User: The target is ribonuclease P protein component 2, from Euryarchaeota.

Target sequence: MKNLPSSLRERKRYVAFEVLSAEKISRSELINEILASASSLLGDVGANLCNLWVLNFDGKRGVLRCAHDRVSMVRAALATINRVQGVRVGIHVLGTSGTVKKITETFMIQVDHTP

Starting antibody Fv, each chain numbered sequentially: VH: EVQLVQSGPEVKKPGASIKVSCRASGYTISLYSTTWVRQAPGQGLEWMGWILIALRMRNSAQKFQGRVTMTTDTSTSTAYMEVRSLRSDDTAVYYCARGDLLDDDDDYRDYWGQGTLVTVSS VL: DIVMTQSPLSLPVTLGQPASISCRSSRGLGYEQMPPPINWFQQRPGQSPRRLIHNVSNRDSGVPDRFSGSGSRTDFTLKISRVEAEDVGVYYCMQDFEDPRTFGQGTKVEIK

Structure prediction before any mutation:
Amino acid sequence: MKNLPSSLRERKRYVAFEVLSAEKISRSELINEILASASSLLGDVGANLCNLWVLNFDGKRGVLRCAHDRVSMVRAALATINRVQGVRVGIHVLGTSGTVKKITETFMIQVDHTP
Amino acid sequence: EVQLVQSGPEVKKPGASIKVSCRASGYTISLYSTTWVRQAPGQGLEWMGWILIALRMRNSAQKFQGRVTMTTDTSTSTAYMEVRSLRSDDTAVYYCARGDLLDDDDDYRDYWGQGTLVTVSS
Amino acid sequence: DIVMTQSPLSLPVTLGQPASISCRSSRGLGYEQMPPPINWFQQRPGQSPRRLIHNVSNRDSGVPDRFSGSGSRTDFTLKISRVEAEDVGVYYCMQDFEDPRTFGQGTKVEIK
Repeated sequence: MKNLPSSLRERKRYVAFEVLSAEKISRSELINEILASASSLLGDVGANLCNLWVLNFDGKRGVLRCAHDRVSMVRAALATINRVQGVRVGIHVLGTSGTVKKITETFMIQVDHTP
Repeated sequence: EVQLVQSGPEVKKPGASIKVSCRASGYTISLYSTTWVRQAPGQGLEWMGWILIALRMRNSAQKFQGRVTMTTDTSTSTAYMEVRSLRSDDTAVYYCARGDLLDDDDDYRDYWGQGTLVTVSS
Repeated sequence: DIVMTQSPLSLPVTLGQPASISCRSSRGLGYEQMPPPINWFQQRPGQSPRRLIHNVSNRDSGVPDRFSGSGSRTDFTLKISRVEAEDVGVYYCMQDFEDPRTFGQGTKVEIK
């Protein structure tokens, strides 16, 4: 189907996060660990329903997309991660939003208020 | 609506640098990722990197690290990609692109600039 | 880097007939039960690329339904059910699993 009205489109949420680690983490290994955590927490079906994907990751900060009604579960999956490819990590959620535009605006506001 | 308009073609000598501009309209450039892709004449596409300036994030292919700089000037809504120490094998059409960073206004689609031919010759 | 290998590299087709383009990755992409991160692009002669398919099988806005994608793990396919004259161009797969993102070599579709 093309050009569906916005009320019929799958609603999404975006999660900005930071990976706290002594070493840089590759995008693919982070994706694998996030998806494995979601599957462990929710089962394979539950993880699929999250519609989860990492959009951008620079080795420290990233943005992921998930289903709008799964944000709490995704945050829980991120919170349980303490290793990626044997490297100890911590993942902090920086913010969530219904659009990428709003997630970037929210992050900019937080940065502006932190001199 | 959404448009990306790039700077015109340039001819450079080996060792010089080039700064390709990509002017965005129809959206706030700093709040979306801008991706750079190049294409040597008669060849396929090569991903170079991306910048998302509002989150102070960027990444690039290792072969370009050290001589490629990507920046964004929010006051002119323009992204830039600079390649230093040009070689003849940097001859290519350079594209900027914005992917589908979804909001309620846009469907799934990408947007590309028209391309900038950079020719490096002695 | 993940290498994406397309075949064929040249694909002459007759108008109205189907076309099929294969793309294989050098390693498994994505997690077992999740859609693999493969996009397909079209570049018509003299034009910028345009995404046709995202996440293996999802058509972008305005892409005709004669285009379809499928595949899993390392093997992916773009199909055109009935080739039209406007489908002439070069088609690229691209993996979205790791940076650097990488494209296949391209498949040139021509009307014979």

Expert: All structures and binding effects here are a prediction model's presumably reasonable guesses, not measurements.

User: The first step is light D99N, in CDR-L3. The aspartate only grazes target R27 and F57. What happens?

Expert: Predicted binding is much weaker. Asparagine grazes the same two residues, so the contacts do not explain the drop, though a negative charge near target R27 may matter. The starting design remains the reference that mutations are made on and compared with.

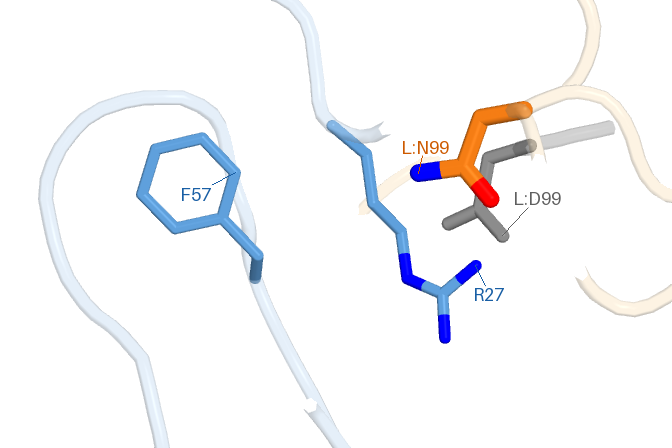
Light D99N near target R27 and F57, with the old side chain gray, the new one orange and target residues blue. Each close-up shows one of several predicted models, with close polar atoms joined by dashes; the description keeps to bonds found in a majority of the models.

User: What about light D96Y with light E98Y? D96 makes a salt bridge and a backbone hydrogen bond to target R27, while E98 hydrogen-bonds to target R27 and S28.

Expert: The calculation disfavors the pair. Y96 keeps the backbone bond and lies against target W53, but the salt bridge is gone, and Y98 merely rests on target S28. Aromatic packing probably cannot replace those polar bonds.

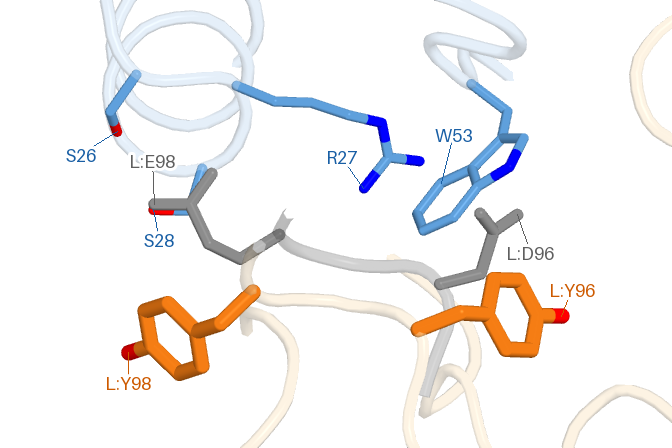
Light D96Y and E98Y with target S26, R27, S28 and W53.

User: And heavy D107N, in CDR-H3, where the aspartate just brushes target R9?

Expert: The score is essentially level. N107 hydrogen-bonds to target R9 without evident benefit, so the charge here seems dispensable. The reference stays.

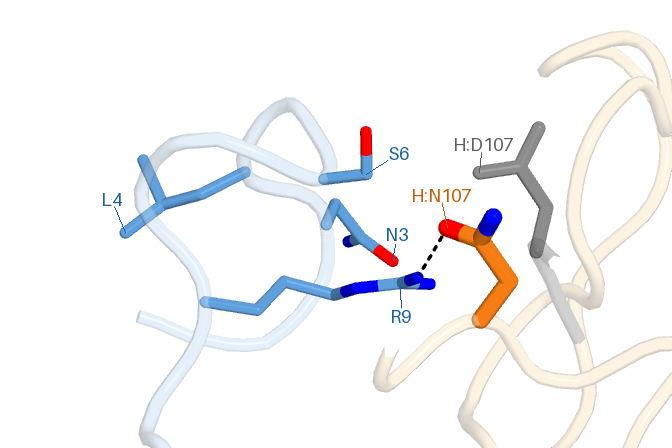
Heavy D107N near target N3, L4, S6 and R9.

User: Next come heavy L101I in CDR-H3 and light N55S in CDR-L2. Neither original residue touches the target consistently.

Expert: This design is more likely to bind, by the model, and becomes the reference. Heavy I101 makes a backbone hydrogen bond to target Y14, light S55 grazes target R65, and heavy Y108 now engages target K12 and R65. The branched isoleucine may settle its loop against these strands, but neither mutation can be credited alone.

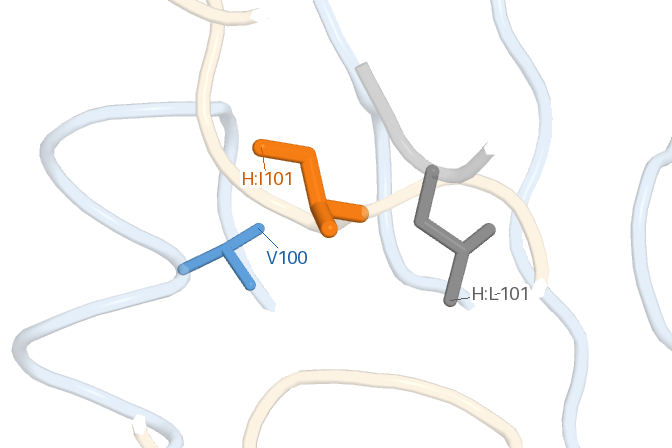
Heavy L101I near target V100.

User: How about heavy D103S with light F97R? D103 skims target Y14. F97 sits against target S28, I31, N32 and W53, with a backbone bond to target R27.

Expert: They are far inferior by the score. S103 still skims target Y14, while R97 keeps only the backbone bond. A likely cause is trading a ring that covers a partly hydrophobic patch for a positive charge near target R27, though the serine may contribute.

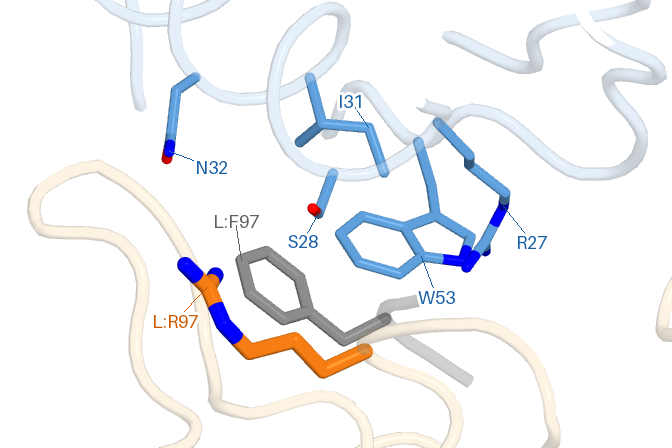
Light F97R with target R27, S28, I31, N32 and W53.

User: Take heavy L52V and heavy D106E. L52, in CDR-H2, lightly touches target V63, and D106 has a backbone hydrogen bond to target K12.

Expert: Predicted binding weakens. V52 only brushes target N56, and E106 has no lasting contact. Heavy I101 also loses its bond to target Y14, and heavy Y108 leaves target K12, suggesting that CDR-H3 sits less well.

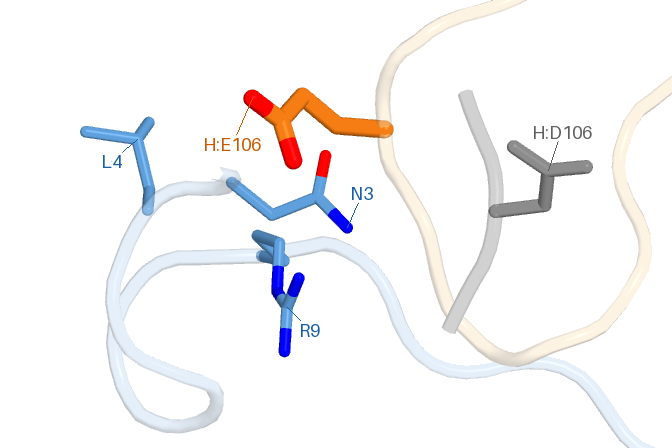
Heavy D106E near target N3, L4 and R9, with the old binder overlaid on the new pose.

User: What of heavy S30G with heavy L102Y? S30, in CDR-H1, makes no stable contact, while L102 packs against target Y14 and V100.

Expert: By the model, this version is less likely to bind. G30 stays out of contact. Y102 makes a backbone bond to target Y14 but loses the leucine's packing, and heavy Y108 lets go of target K12 and R65. The larger ring may displace the loop, although the glycine could also matter.

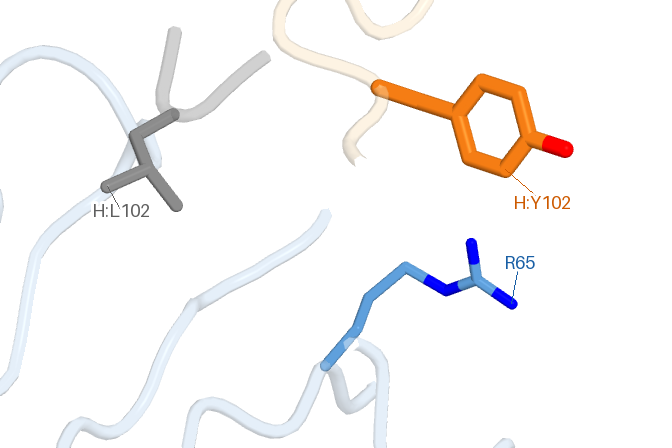
Heavy L102Y near target R65, with the old binder overlaid on the new pose.

User: Now heavy D106S and light R101A. D106 has that backbone bond to target K12. R101 lies near the like-charged target R27 and hydrogen-bonds to the backbone of target L55.

Expert: The combination is disfavored by the calculation. Neither new residue holds a contact, although light D99 gains a salt bridge to target R27. Relieving the repulsion apparently does not make up for the lost hydrogen bonds.

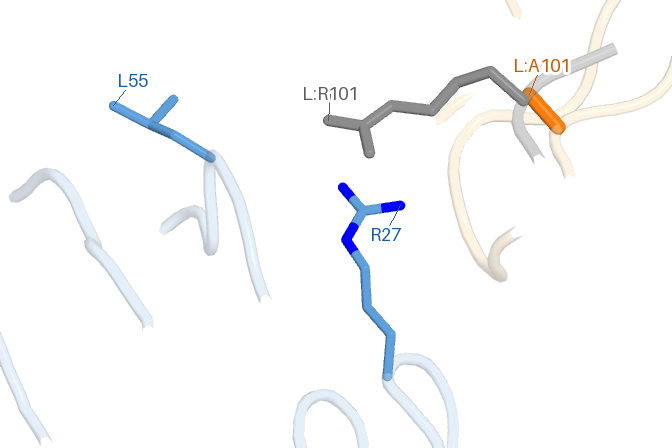
Light R101A with target R27 and L55.

User: And heavy D100F with heavy Y108F? D100 grazes target L55, while Y108 rests on target K12 and R65 and hydrogen-bonds to the latter.

Expert: The result is inferior by the score. F100 finds no steady partner, F108 only skims target R9, and the pose shifts, pulling heavy W50 off target F57 and D58. The missing hydroxyl or the new bulk at position 100 could be responsible.

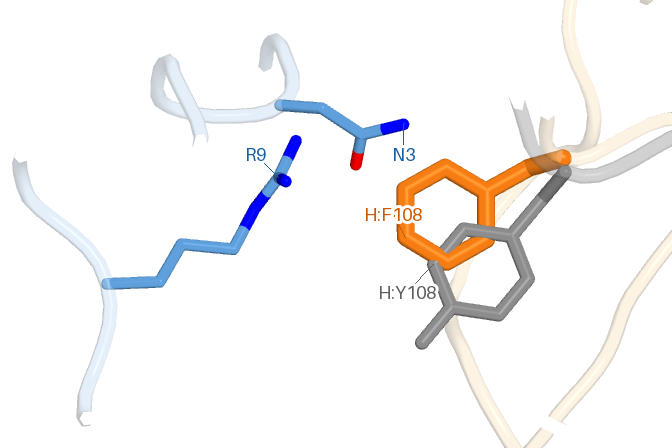
Heavy Y108F near target N3 and R9, with the old binder overlaid on the new pose.

User: What do heavy R56K and light D99L do? R56 is close to another positive residue, target R61, and D99 lightly touches target R27 and F57.

Expert: Predicted binding is far weaker, and the model cannot place the antibody with confidence, so there are no contacts to interpret. Since light D99N also fares badly, losing that aspartate is the leading suspect, without clearing the lysine.

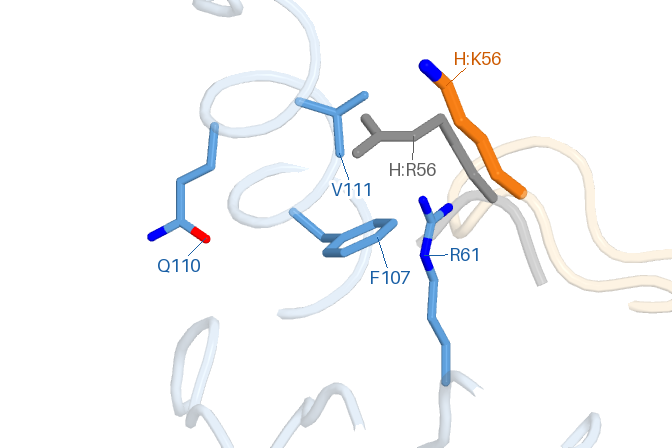
Heavy R56K with target R61, F107, Q110 and V111.

User: Consider light E98N alone. The glutamate packs against target S28 and hydrogen-bonds to its side chain and to the backbone of target R27 and S28.

Expert: The calculation shows no real preference, and the reference is kept. Asparagine retains the packing and both bonds to the target backbone. Reaching those groups at the start of a helix seems to matter more than carrying a charge.

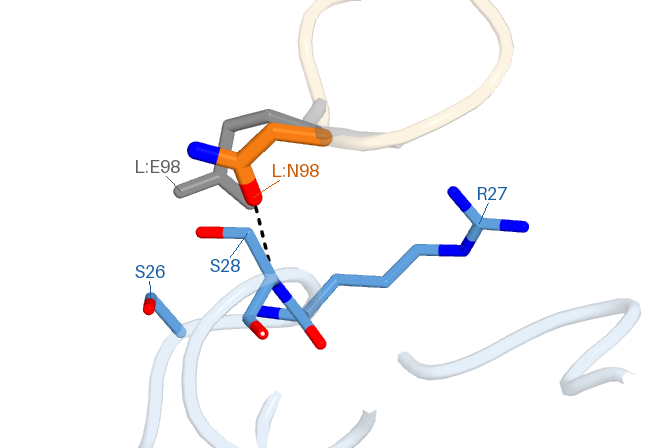
Light E98N with target S26, R27 and S28.

User: What about light P37Y, in CDR-L1? The proline rests on target W53.

Expert: It is favored by the calculation and becomes the reference. Tyrosine packs against target I31 as well as W53 and hydrogen-bonds to the backbone of target V54. It plausibly fills space between helix and strand, offering both a hydrophobic ring and a polar tip. Heavy I101 meanwhile exchanges its bond to target Y14 for packing on target N56.

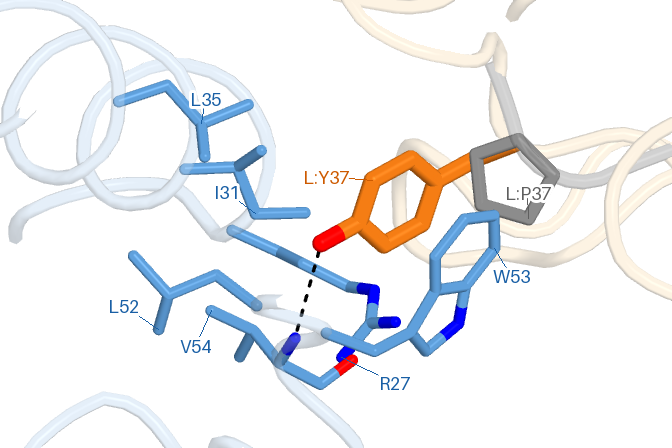
Light P37Y with target R27, I31, L35, L52, W53 and V54.

User: Next are heavy L55F and light Y31D. Heavy L55 makes a backbone bond to target R61, and Y31 lies on target L35 and A36.

Expert: Binding becomes less likely, by the model. F55 keeps the bond and adds packing on target A16, V63, I103 and F107, while D31 touches only target L35. Putting a charge on that hydrophobic helix face may cost more than the phenylalanine gains, but their effects are not separated.

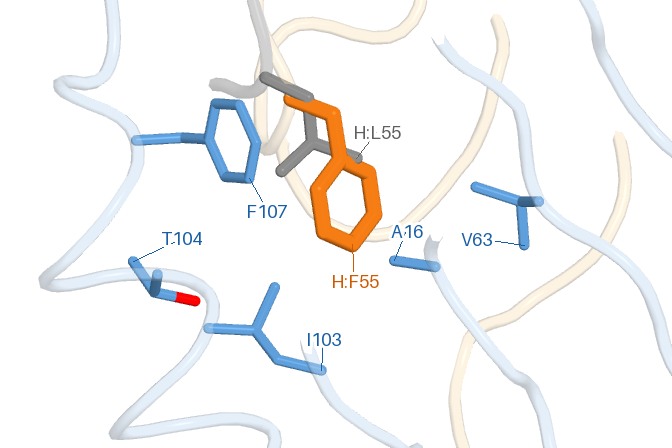
Heavy L55F with target A16, V63, I103, T104 and F107.

User: How do heavy L102A and light E32R fare? L102 packs against target V100, and E32 is near the similarly charged target D44.

Expert: Predicted binding hardly changes, so neither is carried forward. R32 forms a salt bridge with target D44, while A102 leaves target V100 and just grazes target K12 and Y14. A gain and a loss may cancel, or both may be minor.

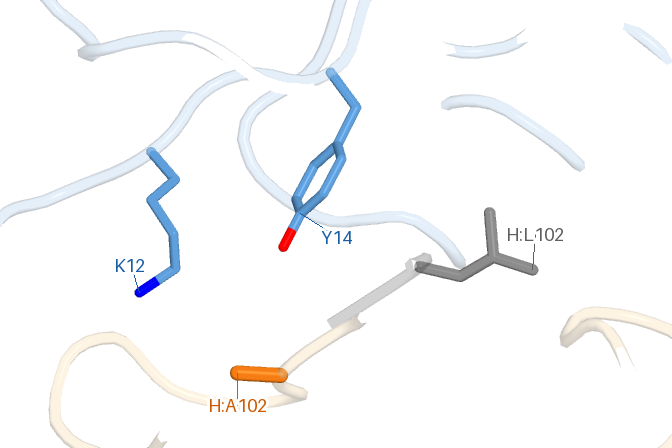
Heavy L102A near target K12 and Y14, with the old binder overlaid on the new pose.

User: And light P35R with light E98D? P35 brushes target N48 and W53, and E98 now hydrogen-bonds to target S26, R27 and S28.

Expert: They score about even with the reference, which stays. R35 hydrogen-bonds to target N51, and the shorter D98 holds on to target S28 alone, which may be enough.

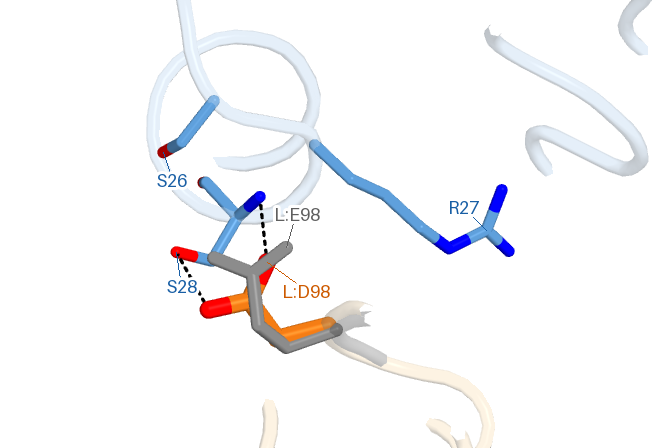
Light E98D with target S26, R27 and S28.

User: What does light P35R do by itself, replacing that slight contact with target N48 and W53?

Expert: Binding is about as likely as before, by the model, and the mutation is not kept. The hydrogen bond to target N51 appears again, perhaps too exposed to water to add much.

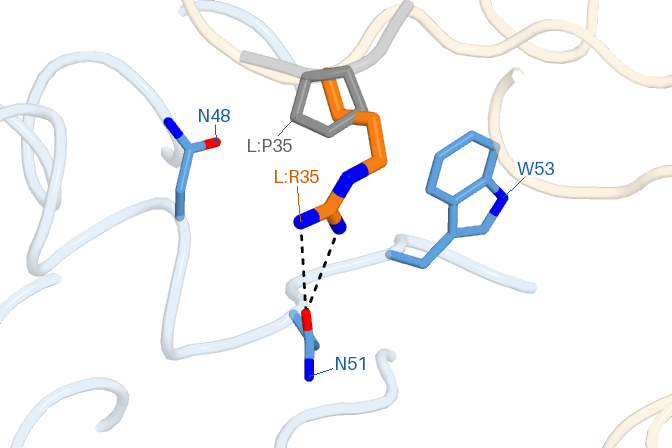
Light P35R with target N48, N51 and W53.

User: What about heavy D106G with light E98D? In this reference D106 has no persistent contact, and E98 bonds to target S26, R27 and S28.

Expert: The calculation is indifferent, so the reference stands. G106 makes a backbone bond to target K12, and D98 hydrogen-bonds to target R27 and S28. Aspartate again seems an adequate substitute for the glutamate.

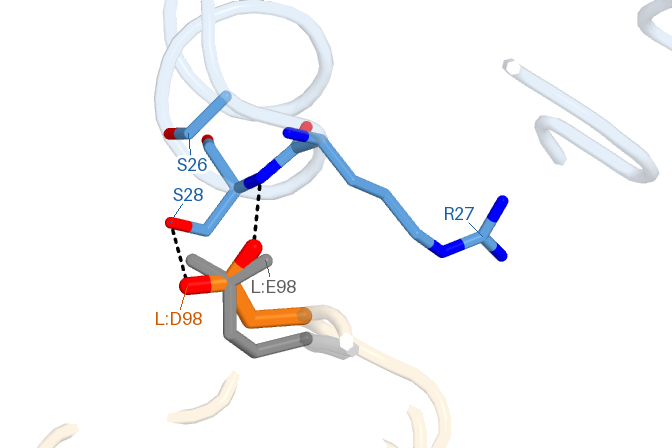
Light E98D with target S26, R27 and S28.

User: Which design is best overall, and what does this target want?

Expert: The best carries heavy L101I, light N55S and light P37Y. Its predicted binding is much stronger than the starting design's, and its interface is modelled with confidence.

Final sequence: VH: EVQLVQSGPEVKKPGASIKVSCRASGYTISLYSTTWVRQAPGQGLEWMGWILIALRMRNSAQKFQGRVTMTTDTSTSTAYMEVRSLRSDDTAVYYCARGDILDDDDDYRDYWGQGTLVTVSS VL: DIVMTQSPLSLPVTLGQPASISCRSSRGLGYEQMPPYINWFQQRPGQSPRRLIHSVSNRDSGVPDRFSGSGSRTDFTLKISRVEAEDVGVYYCMQDFEDPRTFGQGTKVEIK

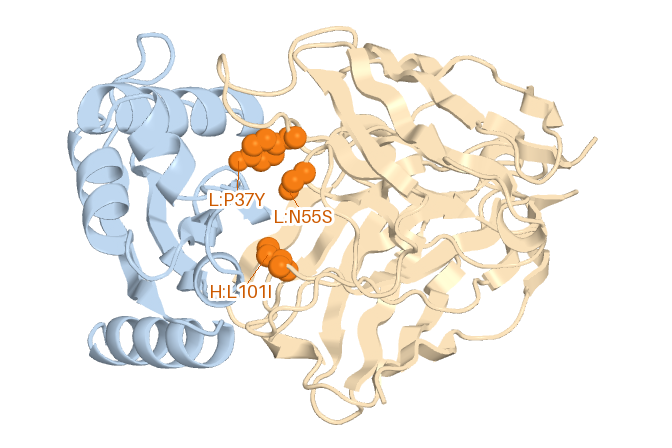
The whole final complex, with the target pale blue, the binder pale orange and side chains that differ from the start as orange spheres.

The predictions favor aromatic residues over the patch formed by target I31, L35 and W53: light Y31, Y37 and F97, with the clearest evidence for Y37. Around target R27 and S28, they favor aspartate at light 96 and especially 99, and a hydrogen-bonding residue at light 98, where glutamate, aspartate and asparagine all serve. Light R101 reaches the target L55 backbone.

Heavy W50 and M57 cover target N56 to D58, although neither is varied. Heavy I101, favored together with light S55, packs against target L55 and N56, and heavy Y108 rests on target R65.

The predictions argue against removing the light D99 charge and, less certainly because the mutations come in pairs, against charges at light 31 or 97, tyrosines at light 96 and 98, and new rings at heavy 100 or 102. Extra polar bonds to target R9, D44 or N51 bring no evident predicted gain.